A lone phenylalanine marked one end of the site on this target, a GAF domain-containing protein from Cellulomonas. Behind it ran a helical surface of leucines and other greasy side chains, bordered by charges. The binder was a helical miniprotein of 76 residues.

Target: MTTTEQGTTTDVPDGTGQHALDVLDRYGLLHSFDGPEYEDLIELATDVTGAELATITLVLPAEGVVRARVGSQVATIDAAQSFTAVTVRDRLHPTVVGDMTADPRFADNPYVTGHHRVRAYIGVTVSSVEDEPIATVEVFDTRVREWTERQVRHMTILGRMVEAHFELRRLLHEAFQGD

Starting binder: SSRELVEAARELLEEAVRDPELAERLVEVIREHPDGLAELIEDPELAAMFLAGAFVRSLPGGRELFLRVARRRRGR

A model of the two together, with the target as the first chain:
Amino acid sequence: MTTTEQGTTTDVPDGTGQHALDVLDRYGLLHSFDGPEYEDLIELATDVTGAELATITLVLPAEGVVRARVGSQVATIDAAQSFTAVTVRDRLHPTVVGDMTADPRFADNPYVTGHHRVRAYIGVTVSSVEDEPIATVEVFDTRVREWTERQVRHMTILGRMVEAHFELRRLLHEAFQGD
Amino acid sequence: SSRELVEAARELLEEAVRDPELAERLVEVIREHPDGLAELIEDPELAAMFLAGAFVRSLPGGRELFLRVARRRRGR
Repeated sequence: MTTTEQGTTTDVPDGTGQHALDVLDRYGLLHSFDGPEYEDLIELATDVTGAELATITLVLPAEGVVRARVGSQVATIDAAQSFTAVTVRDRLHPTVVGDMTADPRFADNPYVTGHHRVRAYIGVTVSSVEDEPIATVEVFDTRVREWTERQVRHMTILGRMVEAHFELRRLLHEAFQGD
Repeated sequence: SSRELVEAARELLEEAVRDPELAERLVEVIREHPDGLAELIEDPELAAMFLAGAFVRSLPGGRELFLRVARRRRGR
């Protein structure tokens, strides 16, 4: 496409989903996302927070795609209704919620009102070097929680670790292009 | 593969410590993230990945060095 080859840096409104897919493809995340180190990072997230579930969720405009999790569930999360969409809109700050039923951003979310019964959440954004959201690192609990400053700081650090890992993945993918 | 990524990260760090200017920059990265690294030091592969990634994201020369490492490994 000539528009993409002409160095256009702005998002195309009708192609918002295509831009997100292009970013994931640049990182080698569109069709594969494997590695025990991501599972180790997510396990560490549950260890340091005591949360029941943790995920790395790739950012897509229509749905989140879970790529690593600890817990019993695998879900595709509708971005319009998902916690991920809230977190990435304020990507410089973690989203920290002790009681999801009392937070206007989440109280009517199907994952809070429905059978999942999510009550507490921390989400941190994973961004590209160009400040484009790629993913989130998230923890969830079915119990109301009083998250500590230490727990939030550990989640922020884990988000930075995923960012670092994704950048190396991007560079490796770039170096191996042309196979 | 995640194994290839870990090994490329380790090789990046080994090359960085052999260059005095890059080694100094790597020390700065370690100093800027002491809380995260200290709390995760038990797993040297996670530590190496974090340091390598932080290096390439924040410092000039790191990206280019990692690309050279990755391309050299591809040729193996």

Every structure and outcome here was computed, and none was measured at the bench. Each mutant was compared with the parent sequence, the best design up to that point.

## G36S and L46G

Binder Gly36 grazed target Ile157, and binder Leu46 lay against target Leu41. The predicted effect of G36S with L46G on binding was detrimental. Ser36 only brushed Ile157 and Met161, while Gly46 held no steady contact. Glycine may have loosened its helix, though neither change was tested alone.

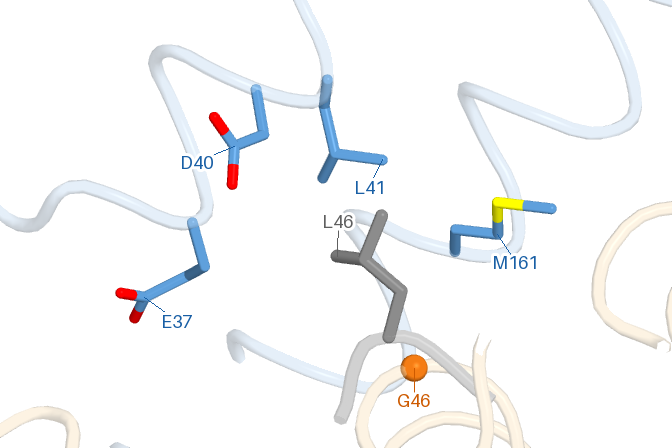
L46G near target Glu37, Asp40, Leu41 and Met161, with the old side chain gray, the new one orange and target residues blue. Throughout, dashed lines are the polar contacts of just the one model drawn; the text follows the consensus of the predictions, so the two can differ.

## R57Y

Binder Arg57 rested on target Val129 and Glu167 and formed a salt bridge with Glu163. After R57Y, the predicted affinity was far lower. No reliable pose emerged, plausibly because a rigid, neutral ring could not replace a long cation between glutamates.

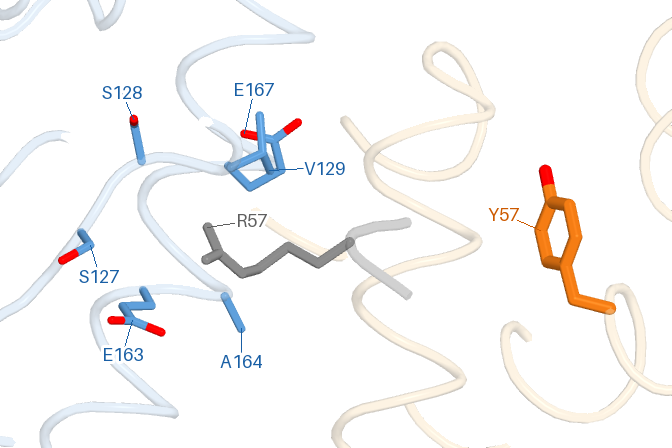
R57Y laid onto the earlier pose, near target Val129, Glu163 and Glu167.

## R57K and F66L

Here the change at Arg57 came with one at binder Phe66, which covered target Leu168, Leu171 and Leu172. The R57K/F66L mutant was predicted to be far less able to bind. Its placement was uncertain. Lysine kept the charge and leucine the greasiness, so reach or shape may have mattered at either position.

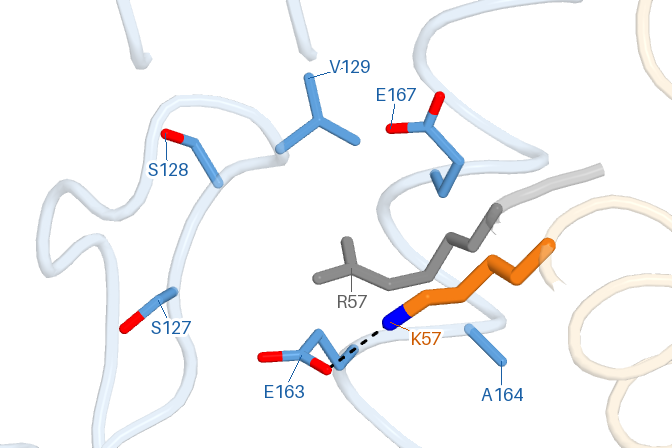
R57K near target Val129, Glu163 and Glu167.

## A38S and A54R

Binder Ala38 had no steady partner, and binder Ala54 just reached target Ala164. With A38S and A54R, modelled binding improved, and this became the parent sequence. The contacts did not explain the gain: Ser38 stayed clear of the target, Arg54 still only skimmed Ala164, and binder Arg63 lost its salt bridge to target Glu174.

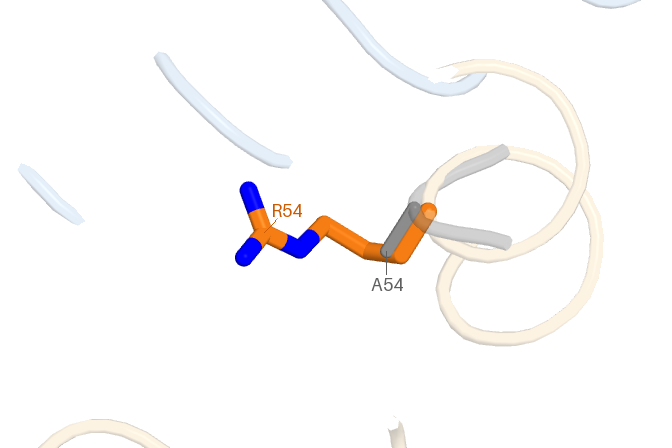
A54R, with no target residue close enough to be drawn.

## E39D and L46A

Binder Glu39 paired with target Arg150, while binder Leu46 now touched target Glu37 and Leu41. The computed effect of E39D with L46A was favorable, and both were carried forward.

The shorter Asp39 kept the salt bridge, and it also hydrogen-bonded to and packed against target His154. Ala46 had no lasting contact, but binder Leu40 gained target Leu158, and binder Asp43 no longer sat near the like charge of target Asp40. Either change could have helped. Leucine at 46 was evidently dispensable here, and alanine suits a helix better than the glycine tried earlier.

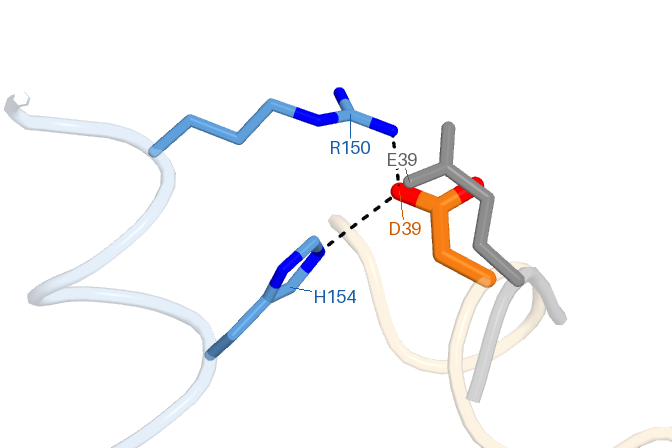
E39D beside target Arg150 and His154.

## R57N

In this parent sequence, Arg57 added a hydrogen bond to the backbone of target Ser127 to its contacts with Val129, Glu163 and Glu167. After R57N, the expected affinity was much lower. Asn57 retained only Glu167, and binder Leu40, Leu67 and Arg71 each lost some packing. Asparagine was probably too short to span the site, and it had no charge for Glu163.

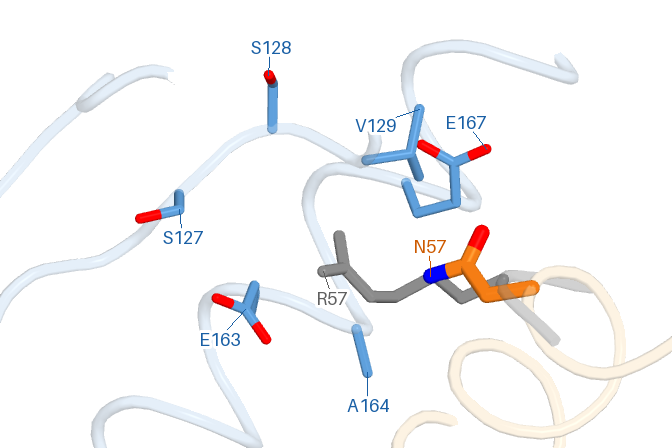
R57N near target Ser127, Val129, Glu163 and Glu167.

## L40A

Binder Leu40 sat in a largely hydrophobic pocket of target Leu44, Val48, His154, Ile157, Leu158 and Met161. L40A was predicted to leave the binder far less able to bind. Ala40 scarcely reached Leu44 and Val48, and binder Asp39 let go of His154. A new salt bridge from binder Arg54 to target Glu163 apparently could not pay for the emptied pocket.

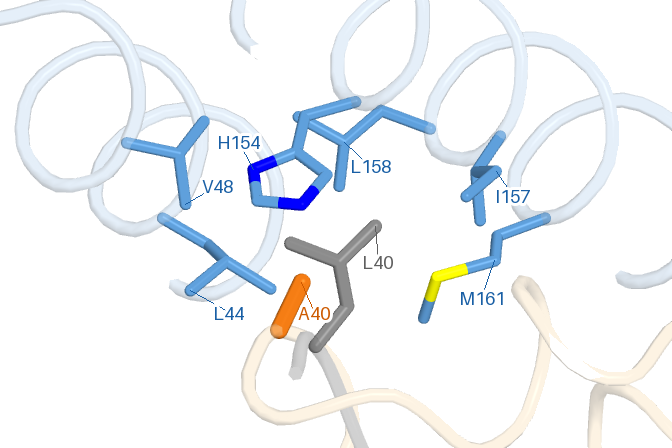
L40A among target Leu44, Val48, His154, Ile157, Leu158 and Met161.

## A9L and L40F

Binder Ala9 lightly touched target Leu168, and Leu40 occupied its pocket. With A9L and L40F, predicted binding deteriorated sharply. The complex could not be modelled with confidence. Both changes added bulk, so crowding was a reasonable suspicion, but it could not be pinned on either.

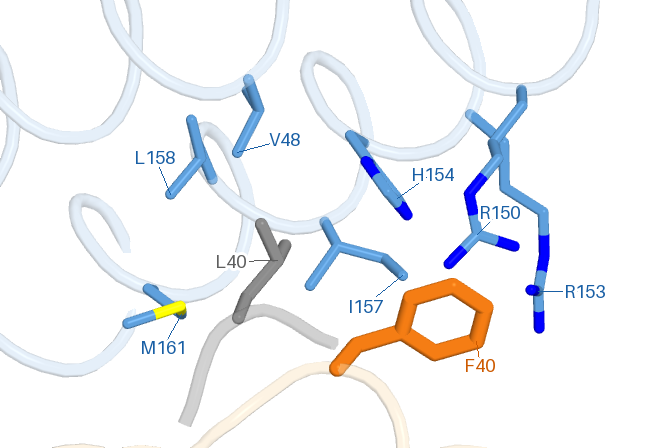
L40F near target Val48, His154, Ile157, Leu158 and Met161.

## R74E

Binder Arg74 lay on target Phe176 and hydrogen-bonded to the backbone of Ala175. The modelled effect of R74E on binding was detrimental. Glu74 kept the packing but lost the hydrogen bond, as one would expect of a carboxylate, which cannot donate to a backbone carbonyl.

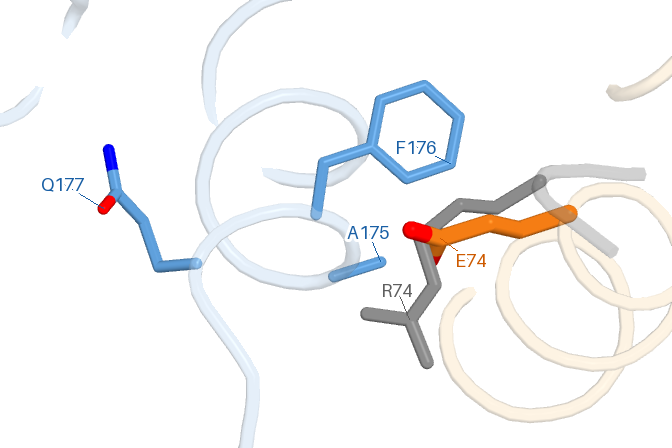
R74E beside target Ala175, Phe176 and Gln177.

## S1T and L40E

Binder Ser1 made no steady contact, whereas Leu40 was packed between target helices. After S1T and L40E, the computed affinity was far lower. Thr1 remained free. Glu40 paired with target Arg150 and touched His154 but abandoned the pocket's hydrophobic residues. That loss was the likelier cause, since a charge is costly to bury.

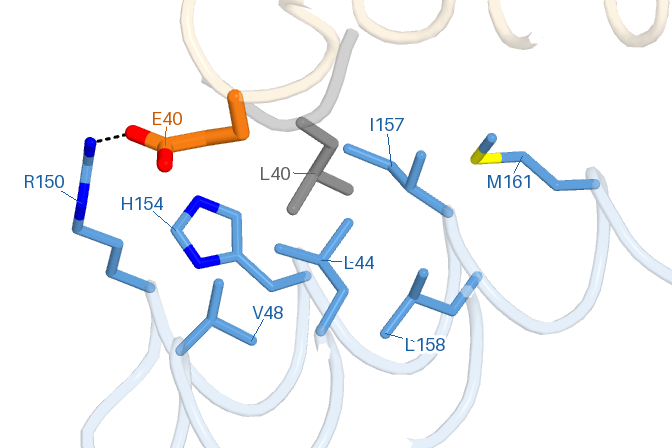
L40E near target Leu44, Arg150, His154 and Met161.

## R57H

Arg57 linked the target's Ser127 and Val129 to the helix bearing Glu163 and Glu167. The R57H mutant was expected to be much less able to bind. His57 touched only Val129. Short and mostly uncharged, histidine seemed to lack what asparagine had lacked.

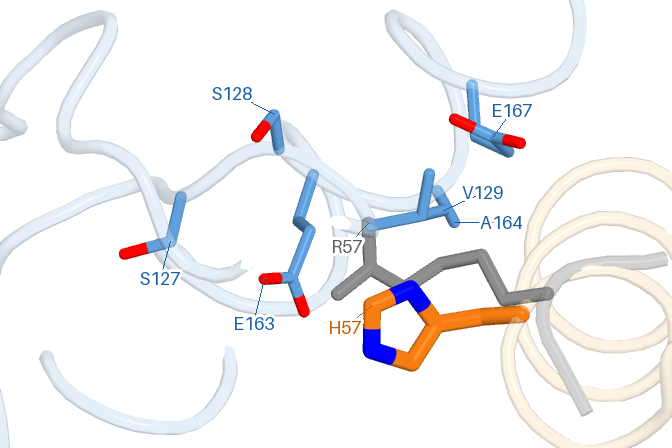
R57H near target Ser127, Val129, Glu163 and Glu167.

## L40A and R74A

Leu40 filled the pocket by target Ile157, and Arg74 held target Ala175 and Phe176. With L40A and R74A, modelled binding fell steeply. Ala40 merely grazed Leu44 and Ile157, and Ala74 kept Phe176 without the backbone hydrogen bond. L40A alone had been very costly, so this said little about R74A.

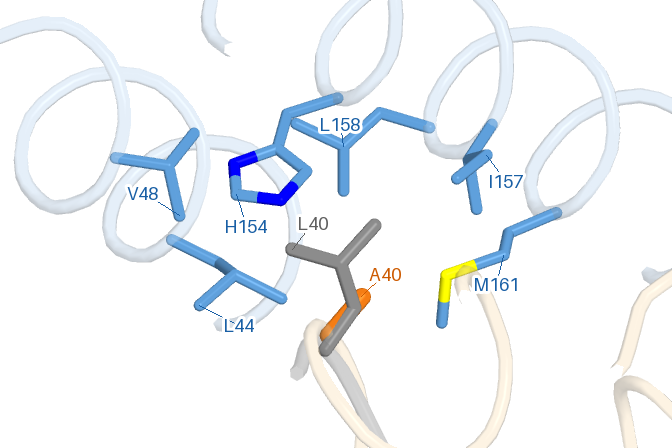
L40A near target Leu44, Ile157 and Met161.

## S2M and R63L

Binder Ser2 hydrogen-bonded to target Glu37. Binder Arg63 leaned on target Leu171, close to the like charge of Arg170. The predicted effect of S2M with R63L was strongly detrimental. No trustworthy pose remained to show why. Methionine could not make serine's hydrogen bond, and any relief of repulsion at 63 did not rescue the pair.

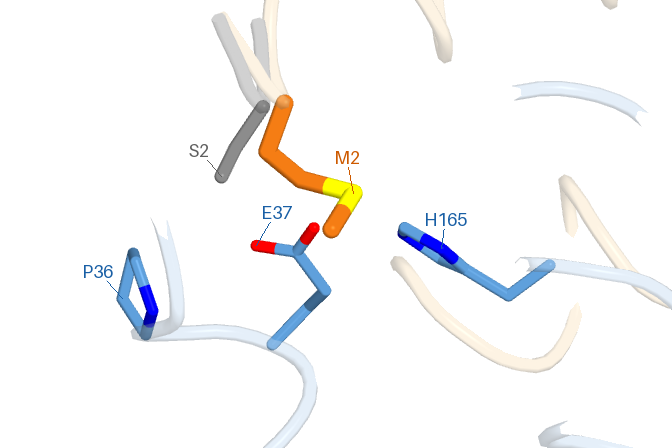
S2M laid onto the earlier pose, near target Pro36, Glu37 and His165.

## G36A

Binder Gly36 made only glancing contact with target His154 and Ile157. After G36A, the predicted affinity was higher, and this mutant became the parent sequence.

Ala36 packed against Ile157. Binder Asp35 gained a salt bridge to target Arg153, and binder Arg54 a hydrogen bond to the backbone of target Arg160, although binder Pro34, Asp39 and Leu40 each gave up some packing. The methyl group probably both covered Ile157 and steadied its own helix. Serine, tried only alongside L46G, is more polar and a poorer helix former.

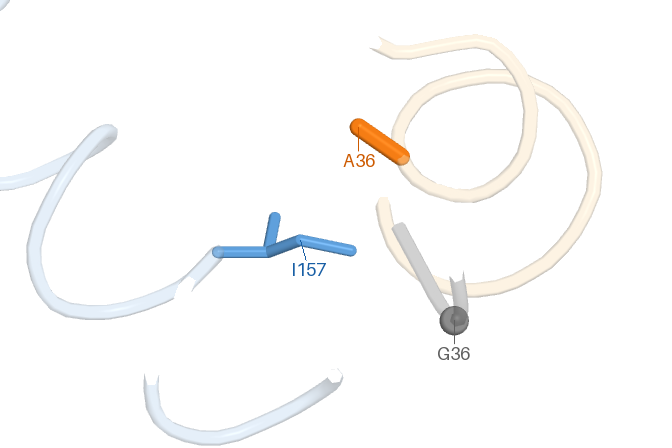
G36A beside target Ile157, with the old binder laid onto the new pose.

## R54Y

Binder Arg54 now packed on target Arg160 and Ala164, bonded to the Arg160 backbone despite their like charges, and paired with Glu163. R54Y was predicted to leave the binder far less able to bind. Tyr54 preserved the packing but neither polar interaction, suggesting that surface contact alone was not enough here.

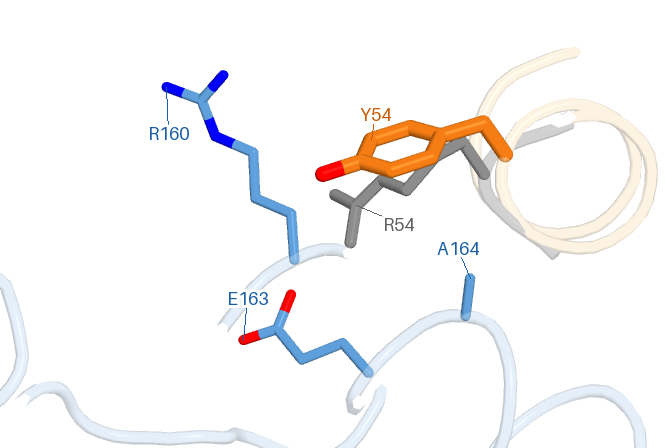
R54Y beside target Arg160, Glu163 and Ala164.

## R57K and F66M

Arg57 still reached from target Ser127 to Glu163, and Phe66 still covered target Leu168, Leu171 and Leu172. With R57K and F66M, computed binding worsened greatly. The binder's position was again unresolved. Lysine was common to both mutants that changed Phe66, but so was loss of the aromatic ring, so the two causes could not be separated.

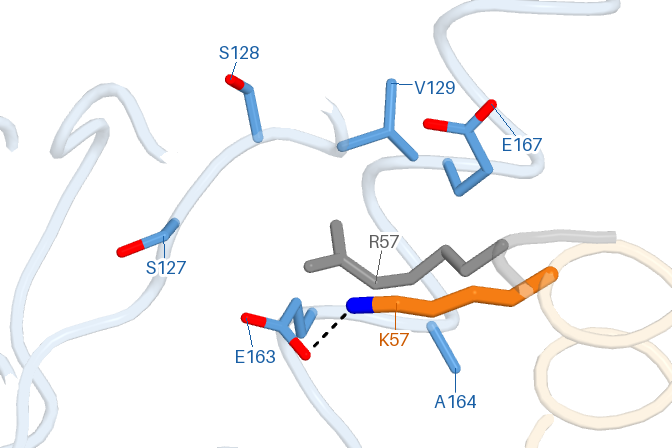
R57K near target Ser127, Val129, Glu163 and Glu167.

## R54Q

Arg54 had its packing on target Arg160 and Ala164, its backbone hydrogen bond and its salt bridge to Glu163. The predicted effect of R54Q on binding was about neutral, and the parent sequence was kept. Gln54 retained only the hydrogen bond to the Arg160 backbone. Set beside tyrosine, this suggested that the bond mattered more than the charge, whose attraction to Glu163 may have been offset by repulsion from Arg160.

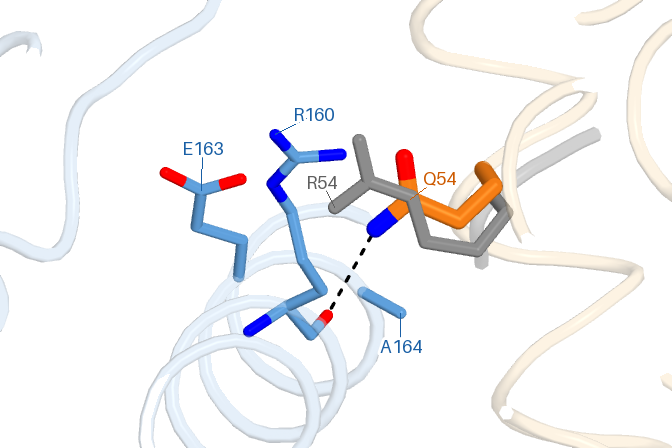
R54Q beside target Arg160, Glu163 and Ala164.

## What the target wanted

The best design carried G36A, A38S, E39D, L46A and A54R. It had a confidently modelled interface and was predicted to bind far better than the starting design.

Final binder: SSRELVEAARELLEEAVRDPELAERLVEVIREHPDALSDLIEDPEAAAMFLAGRFVRSLPGGRELFLRVARRRRGR

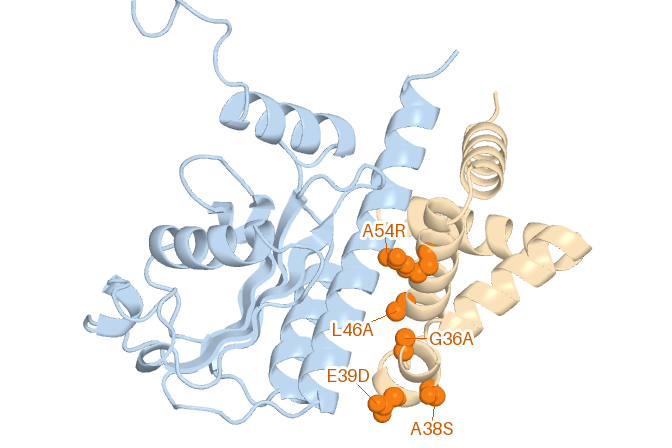
The final complex, with the target pale blue, the binder pale orange and the side chains that differ from the start as orange spheres.

The predictions favored two binder anchors above all: leucine at 40, in the pocket around target Leu44, Ile157 and Leu158, and arginine at 57, reaching Glu163 and the Ser127 backbone. Binder Leu5, Met49, Val56 and Phe66 covered the target's leucine strip around Leu168, though none was tested in isolation.

Around that core, the models preferred alanine at binder position 36 against target Ile157, a flexible hydrogen-bond donor such as arginine or glutamine at 54, and arginine over glutamate at 74. Aspartate at 39, facing target Arg150 and His154, was favored together with alanine at 46. The predictions argued against shrinking or charging position 40, replacing Arg57, or putting tyrosine at 54. More tentatively, since these changes came in pairs, they also discouraged extra bulk at 9 or 40, glycine at 46, and hydrophobic replacements for Ser2 and Arg63.